# A nanobody against a PqqD family protein

The site on this PqqD family protein poses a mixed chemical problem. An exposed strand offers backbone groups that need hydrogen-bond partners, while the helical surface beside it combines nonpolar side chains with an acidic one. A binder has to accommodate both in a single pose.

Target sequence: MRLFVVKTGGRTLRVRKEDFGCAILDRDLYVEGNETVYKVLELFSQGKTLEEAIHILAERENASPEEVRKDVLSLIKMFNDFGWFCEFTETEGE

Starting nanobody: DVQLQESGGGLVQAGGSLRLSCAASGSTGGIRSMGWWRQAPGKEREFVARIVGPVMILLADSVKGRFTISIDSAENTLALQMNRLKPEDTAVYYCFAVADREYWGQGTQVTVSS

Residues are numbered sequentially along each chain, not by an antibody scheme. All structures here are computed, and the effect of each change is inferred from the modelled interface, not measured.

The nanobody's CDR2 runs alongside the target's strand, with backbone hydrogen bonds from binder Val55, Ile57 and Leu59 to target Asn34, Glu32 and Tyr30, respectively. Each mutant is built on the current lead, initially the starting design, and compared with it.

## CDR2 along the strand

The first mutant has alanine in place of Val52, which touches target Met78, and glutamate in place of Leu58, which lies against target Leu29, Val31 and Phe82. The pair is predicted to destabilize the complex severely, and no reliable pose emerges. Lost nonpolar surface and a charge among hydrophobic groups could both contribute.

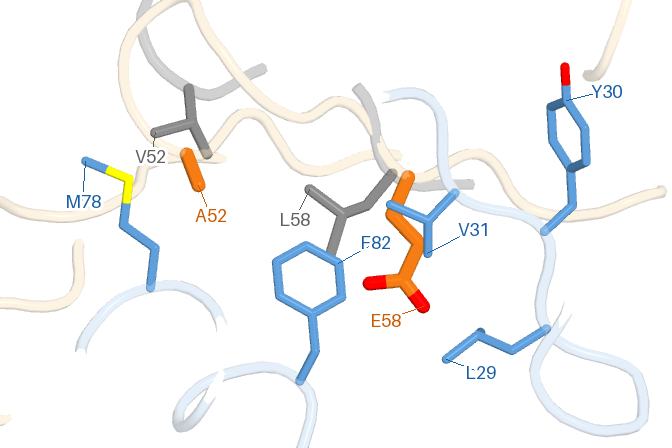
Alanine in place of Val52 and glutamate in place of Leu58 near target Leu29, Val31, Met78 and Phe82, with old side chains gray, new ones orange and target residues blue. Each close-up shows one of several predicted models, with close polar atoms joined by dashes; the description keeps to bonds found in a majority of the models.

Next come proline in place of Arg50, leucine in place of Met56 and aspartate in place of Ile57. Arg50 grazes target Asp81, Ile57 pairs with Glu32, and Met56 nestles among target Val31, Val37, Met78, Phe79 and Phe82. Predicted affinity is far lower, and the binder's position becomes uncertain. Proline may distort the binder's strand, or aspartate may repel Glu32, but the causes cannot be separated.

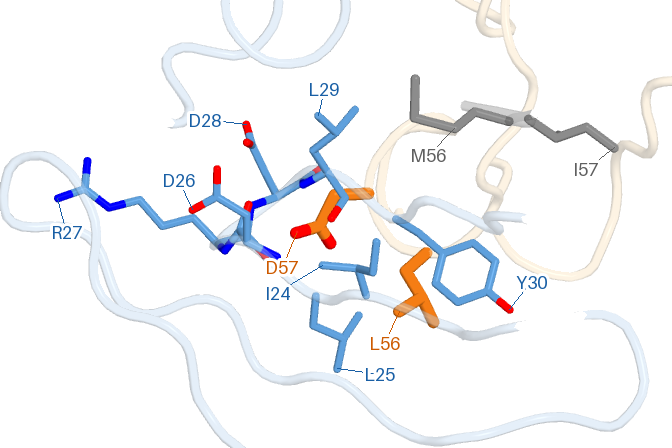
Leucine in place of Met56 and aspartate in place of Ile57, laid onto the earlier design's pose, with target Ile24 through Tyr30.

Another mutant carries leucine in place of both Val55 and Met56, with serine in place of Leu58. Val55 bonds to the backbone of target Asn34, while the other two meet the nonpolar surface around Phe82. The calculation strongly disfavors the combination and finds no convincing pose. Small, polar serine would plausibly leave part of that surface uncovered, though either leucine may share the blame.

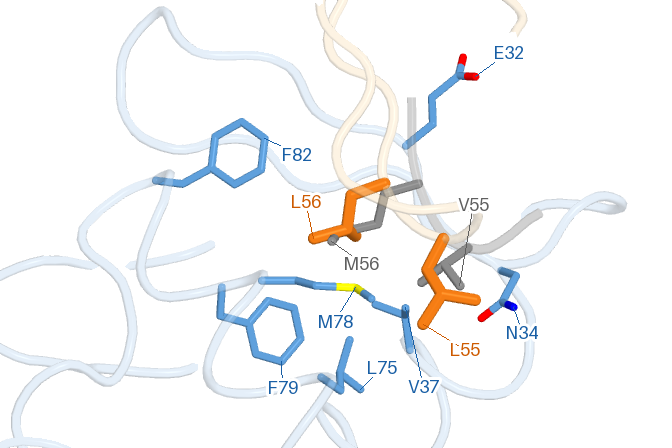
Leucine in place of Val55 and Met56, with target Asn34, Val37, Met78, Phe79 and Phe82.

## The patch at target Leu29, Val31 and Phe82

Phenylalanine in place of Leu58 is the sole change in the next mutant, putting a ring against this patch. The predicted effect is negative, and the pose is no longer well defined. Hydrophobicity alone is evidently insufficient, perhaps because a rigid ring fits the space poorly.

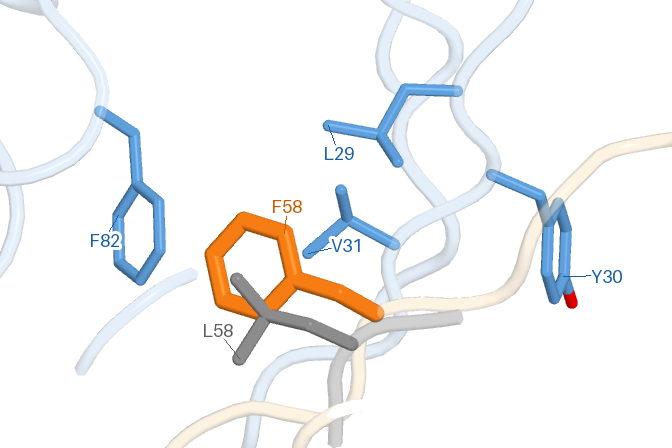
Phenylalanine in place of Leu58, beside target Leu29, Tyr30, Val31 and Phe82.

Methionine in place of Leu58 presents the same patch with an unbranched chain. It is predicted to be tolerated, with no clear gain. Methionine keeps leucine's partners, and binder Val52 now also reaches target Phe82. Similar volume and a flexible chain probably let it fill the same space. The starting design remains the current lead.

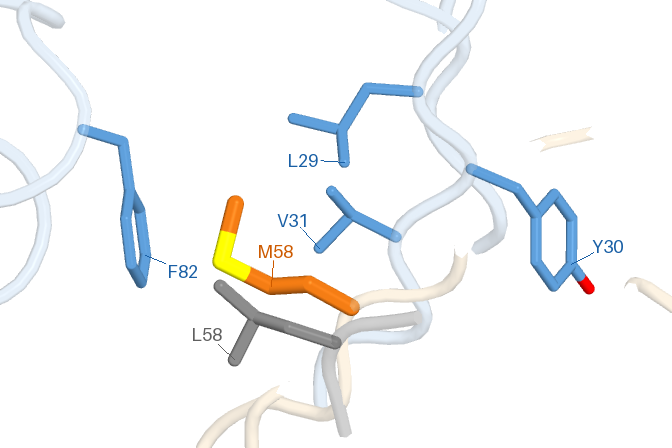
Methionine in place of Leu58, beside target Leu29, Tyr30, Val31 and Phe82.

## The CDR2 turn and the strand that follows

Leucine in place of Arg50, which only brushes target Asp81, is combined with aspartate in place of Pro54, whose backbone bonds to target Asn34. Together they are predicted to stabilize the complex, and this mutant becomes the current lead. Leu50 contacts target Phe82, and Asp54 keeps the backbone bond. Added nonpolar contact or a more relaxed turn could be responsible, but neither change is tested alone.

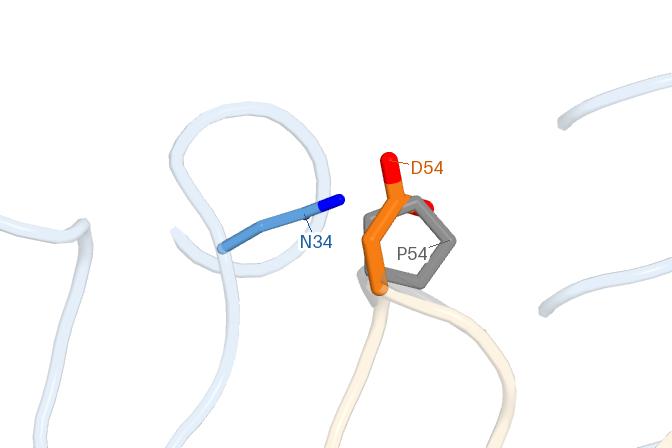
Aspartate in place of Pro54, next to target Asn34.

The following mutant has isoleucine in place of Met56 and asparagine in place of Leu59. In the current lead, Met56 touches target Val31, Met78, Phe79 and Phe82, while Leu59 both bonds to and rests against Tyr30. The result is predicted to be very damaging, without a dependable pose. Isoleucine lacks methionine's reach and asparagine is less suited to a strand, so either could be at fault.

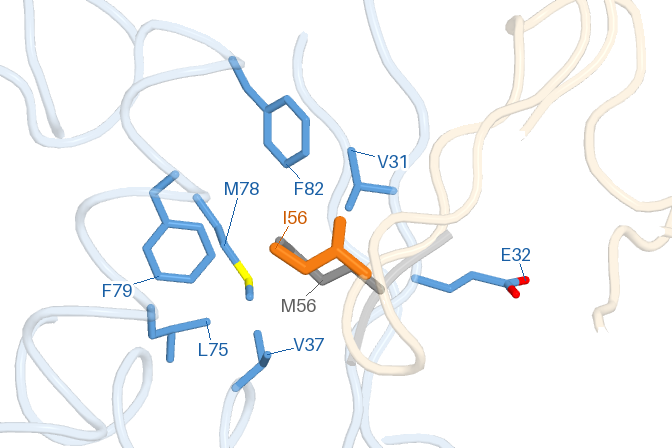
Isoleucine in place of Met56, among target Val31, Val37, Met78, Phe79 and Phe82.

Tyrosine in place of Leu58 brings a ring and a hydroxyl to target Leu29, Val31 and Phe82. Predicted affinity is much lower, and the binder finds no settled position. As with phenylalanine, the ring may be too bulky, and the hydroxyl may add a cost of burial.

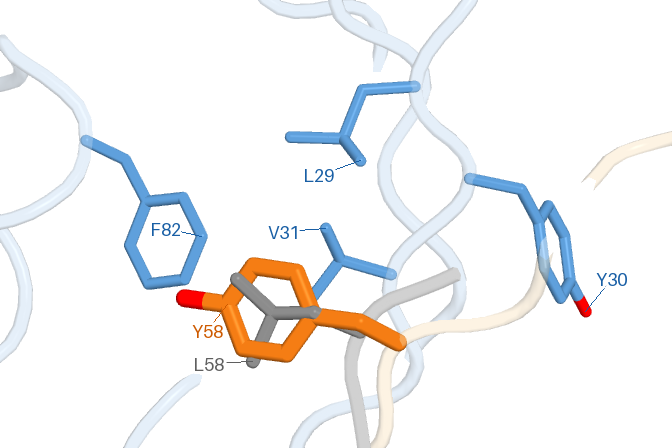
Tyrosine in place of Leu58, beside target Leu29, Tyr30, Val31 and Phe82.

Glutamate in place of Leu58 now appears alone, facing the same nonpolar residues. The calculation strongly disfavors it and again yields no credible pose. This change is therefore harmful without help from alanine at 52, most likely because a carboxylate gives up water here and receives no polar partner.

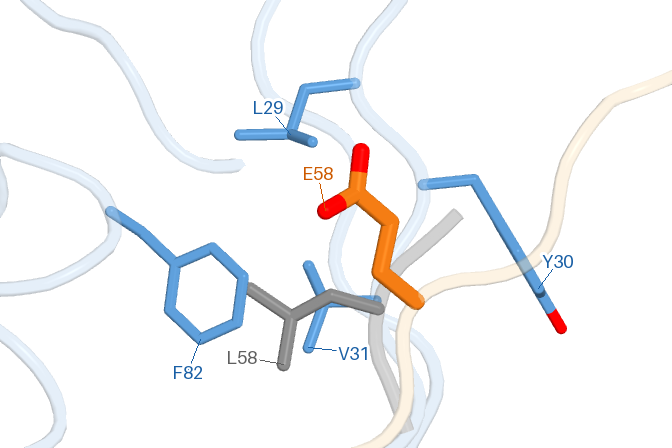
Glutamate in place of Leu58, beside target Leu29, Tyr30, Val31 and Phe82.

## The helix face and the strand edge

Tyrosine in place of Val52 enlarges a side chain whose only partner is target Met78. The change is predicted to be advantageous and is carried into the current lead. Tyr52 lies against target Met78, Asp81 and Phe82 and forms a hydrogen bond to Asp81. Its chemistry appears to match this mixed surface, with the ring covering the nonpolar groups and the hydroxyl serving the acid.

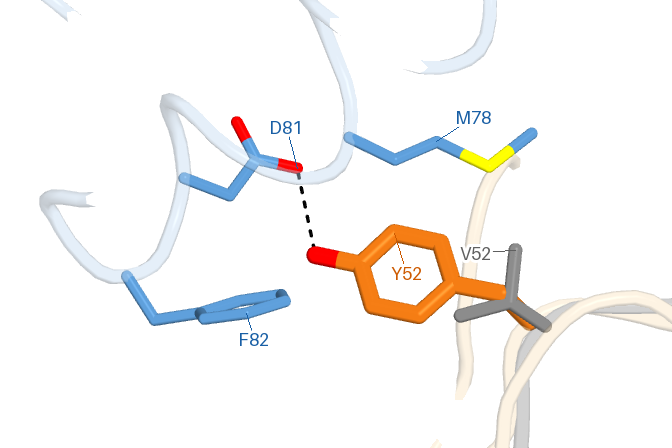
Tyrosine in place of Val52, with target Met78, Asp81 and Phe82.

Three neighbors change together: tyrosine in place of Ile57, methionine in place of Leu58 and isoleucine in place of Leu59. The original residues pair with target Glu32, cover the Leu29 patch and pair with Tyr30, respectively. The predicted effect is strongly negative. Yet their contacts persist, and Tyr57 even adds packing and a hydrogen bond with Glu32, so the contacts do not explain the loss. Methionine's earlier tolerance casts suspicion on the other two changes.

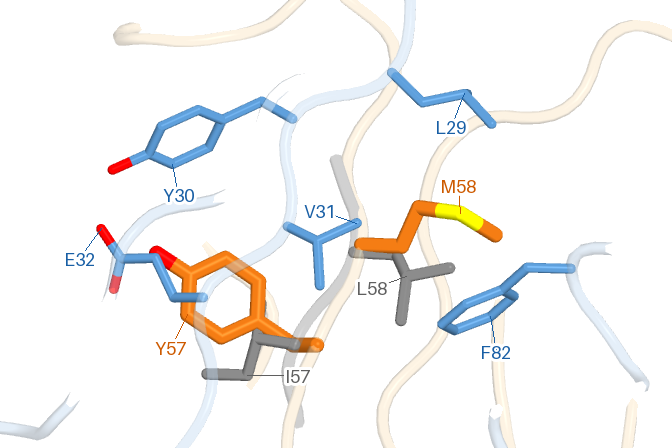
Tyrosine in place of Ile57 and methionine in place of Leu58, with target Leu29, Val31, Glu32 and Phe82.

Tyrosine in place of Arg32, a CDR1 residue with no consistent target contact, accompanies isoleucine in place of Val55, which bonds to target Asn34 and now also touches Met78. Predicted affinity is essentially unchanged, so the current lead stays. Tyr32 makes no lasting contact either, and Ile55 reproduces valine's interactions, as might be expected of a similar β-branched residue.

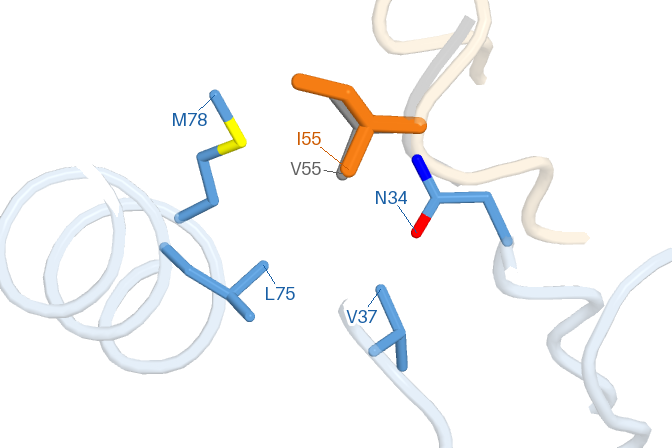
Isoleucine in place of Val55, with target Asn34, Val37, Leu75 and Met78.

Isoleucine in place of Val55 recurs at the Asn34 and Met78 contact, now with arginine in place of Leu50 and threonine in place of Glu102 in CDR3. Neither Leu50 nor Glu102 consistently touches the target in the current lead. The calculation favors this mutant, and all three changes are carried forward. The restored Arg50 forms a salt bridge with target Asp81, Ile55 keeps the same partners, and Thr102 has no persistent contact. The salt bridge is an attractive explanation, perhaps enabled by the neighboring Tyr52, but its contribution is not isolated.

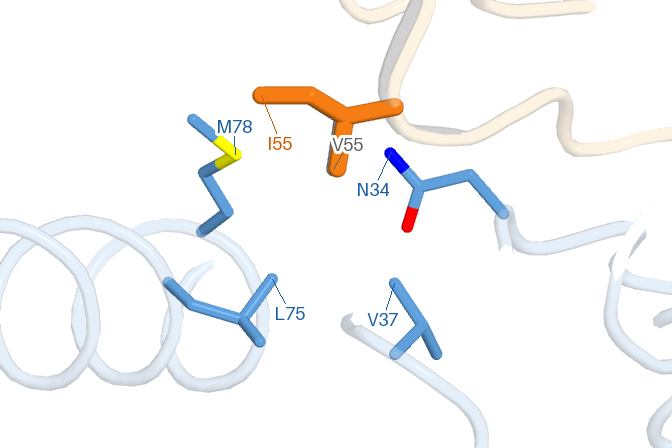
Isoleucine in place of Val55, shown with target Asn34, Val37, Leu75 and Met78.

## The surface between strand and helices

Leucine in place of Tyr52, glycine in place of Met56 and valine in place of Leu58 alter all three side chains that converge on target Phe82. The mutant is predicted to destabilize the complex greatly. Leu52 touches Phe79 and Phe82 but loses the Asp81 hydrogen bond, Gly56 merely skims Glu32 and Gly33, and Val58 retains leucine's partners. Binder Arg50 and Ile55 gain contacts with Phe82 and Leu75, respectively, which apparently cannot compensate for the missing bulk.

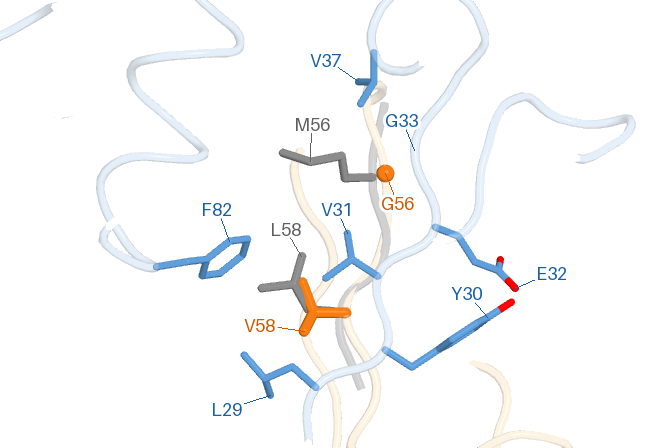
Glycine in place of Met56 and valine in place of Leu58, with target Leu29, Val31, Glu32, Gly33 and Phe82.

Glycine in place of Ile55, at target Asn34 and Met78, is paired with phenylalanine in place of Leu58, at the Leu29 patch. Predicted affinity falls sharply, with no trustworthy pose. Phenylalanine was already unfavorable alone, and glycine may compound this by loosening the backbone.

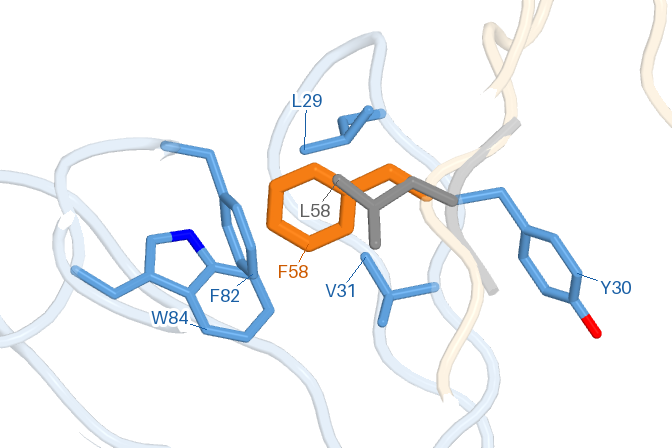
Phenylalanine in place of Leu58, laid onto the earlier design's pose, with target Leu29, Val31, Phe82 and Trp84.

The next mutant has tryptophan in place of Met56, in the hollow lined by target Val31, Met78 and Phe79, and alanine in place of Leu59, against target Tyr30. These changes are predicted to be highly damaging, and the pose is unresolved. Tryptophan may overfill the hollow, while alanine would leave Tyr30 less covered.

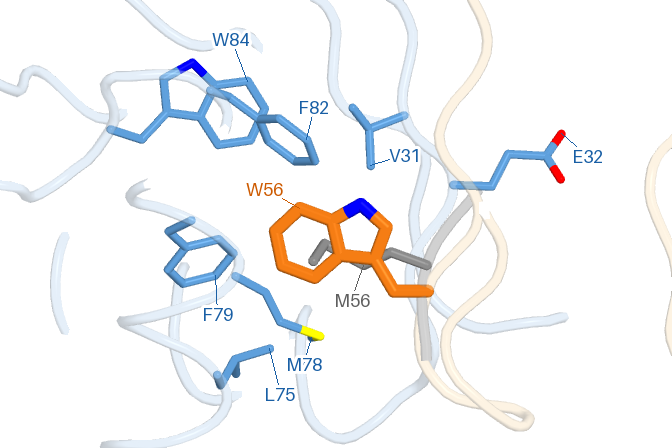
Tryptophan in place of Met56, among target Val31, Met78, Phe79, Phe82 and Trp84.

Glutamine in place of Ile55, beside target Asn34 and Met78, comes with isoleucine in place of Leu58, over Leu29, Val31 and Phe82. The calculation heavily disfavors the pair. Both new residues keep the old partners, but binder Met56 loses touch with target Val31. Altered branching at 58 might disturb its neighbor, although so small a difference in contacts hardly explains so large a loss.

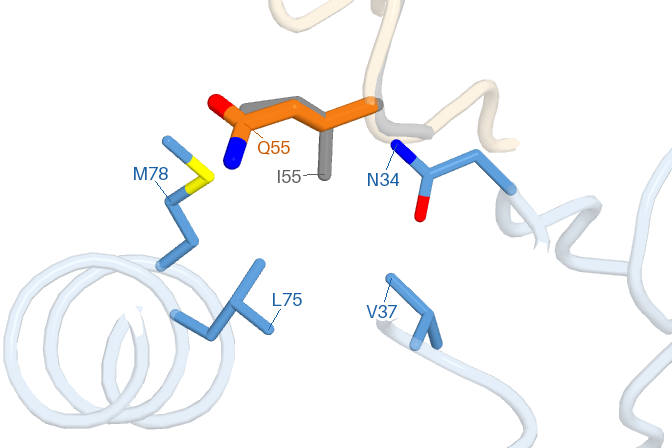
Glutamine in place of Ile55, with target Asn34, Val37, Leu75 and Met78.

## Around target Asp81

Arginine in place of Tyr52, which bonds to Asp81 and covers Met78 and Phe82, is joined by glycine in place of Ile57, the backbone partner of target Glu32. The predicted effect is strongly negative, and no firm pose is found. Arginine could in principle pair with Asp81, but it may cover the nonpolar surface poorly, and glycine may weaken the strand.

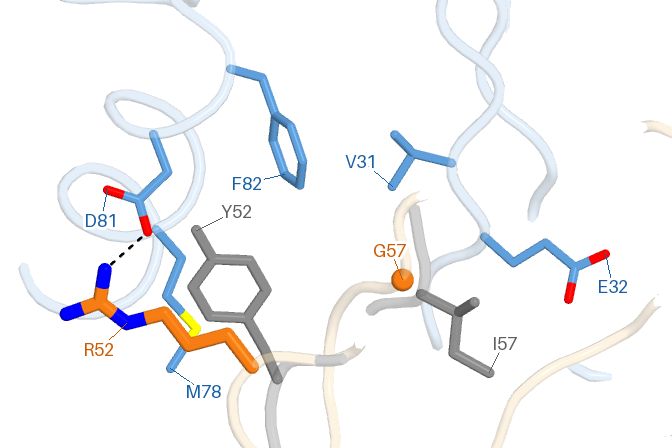
Arginine in place of Tyr52 and glycine in place of Ile57, with target Glu32, Met78, Asp81 and Phe82.

Glutamate in place of Tyr52 alone changes the same contact with target Met78, Asp81 and Phe82. Predicted affinity is far lower. The ring's contacts disappear and Glu52 sits close to Asp81, so charge repulsion probably adds to the cost of lost packing.

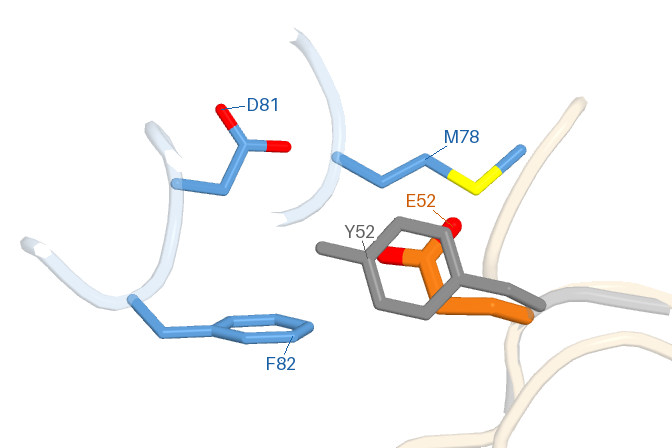
Glutamate in place of Tyr52, with target Met78, Asp81 and Phe82.

## What the target asks of a binder

The best design has tyrosine in place of Val52, aspartate in place of Pro54, isoleucine in place of Val55 and threonine in place of Glu102. Its predicted affinity is far higher than that of the start, and its interface is modelled with confidence.

Final nanobody: DVQLQESGGGLVQAGGSLRLSCAASGSTGGIRSMGWWRQAPGKEREFVARIYGDIMILLADSVKGRFTISIDSAENTLALQMNRLKPEDTAVYYCFAVADRTYWGQGTQVTVSS

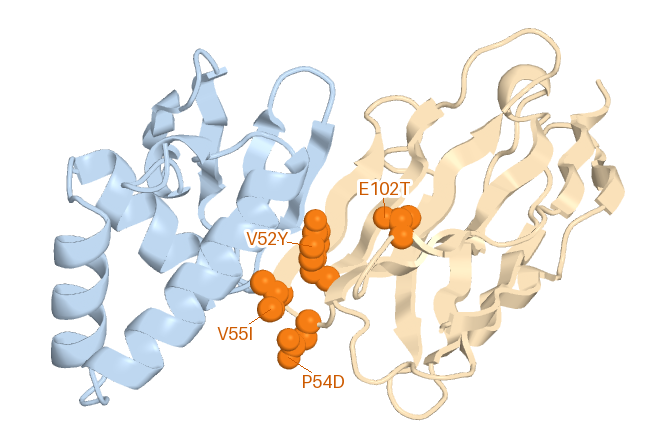
The whole final complex, with the target pale blue, the binder pale orange and side chains that differ from the start as orange spheres.

The predictions favor a CDR2 that pairs with the target's strand through the backbones of binder residues 55, 57 and 59. Valine or isoleucine suits 55, while Ile57 and Leu59 are best retained. From the framework, Phe47, Asp61 and Lys64 extend the interface to target Leu29, Asp28 and Tyr30, respectively.

Binder position 58 calls for a medium-sized nonpolar chain, leucine or methionine, against target Leu29, Val31 and Phe82. Methionine is the best-supported choice at 56: every mutant replacing it is strongly disfavored, although each carries other changes too. At 52 the calculation favors tyrosine, which covers target Met78 and Phe82 while bonding to Asp81, an acid that also forms salt bridges with binder Arg32 and Arg50 in the final model.

The predictions argue most directly against aromatic rings at 58 and against glutamate at 52 or 58. Less directly, they discourage glycine along the pairing strand.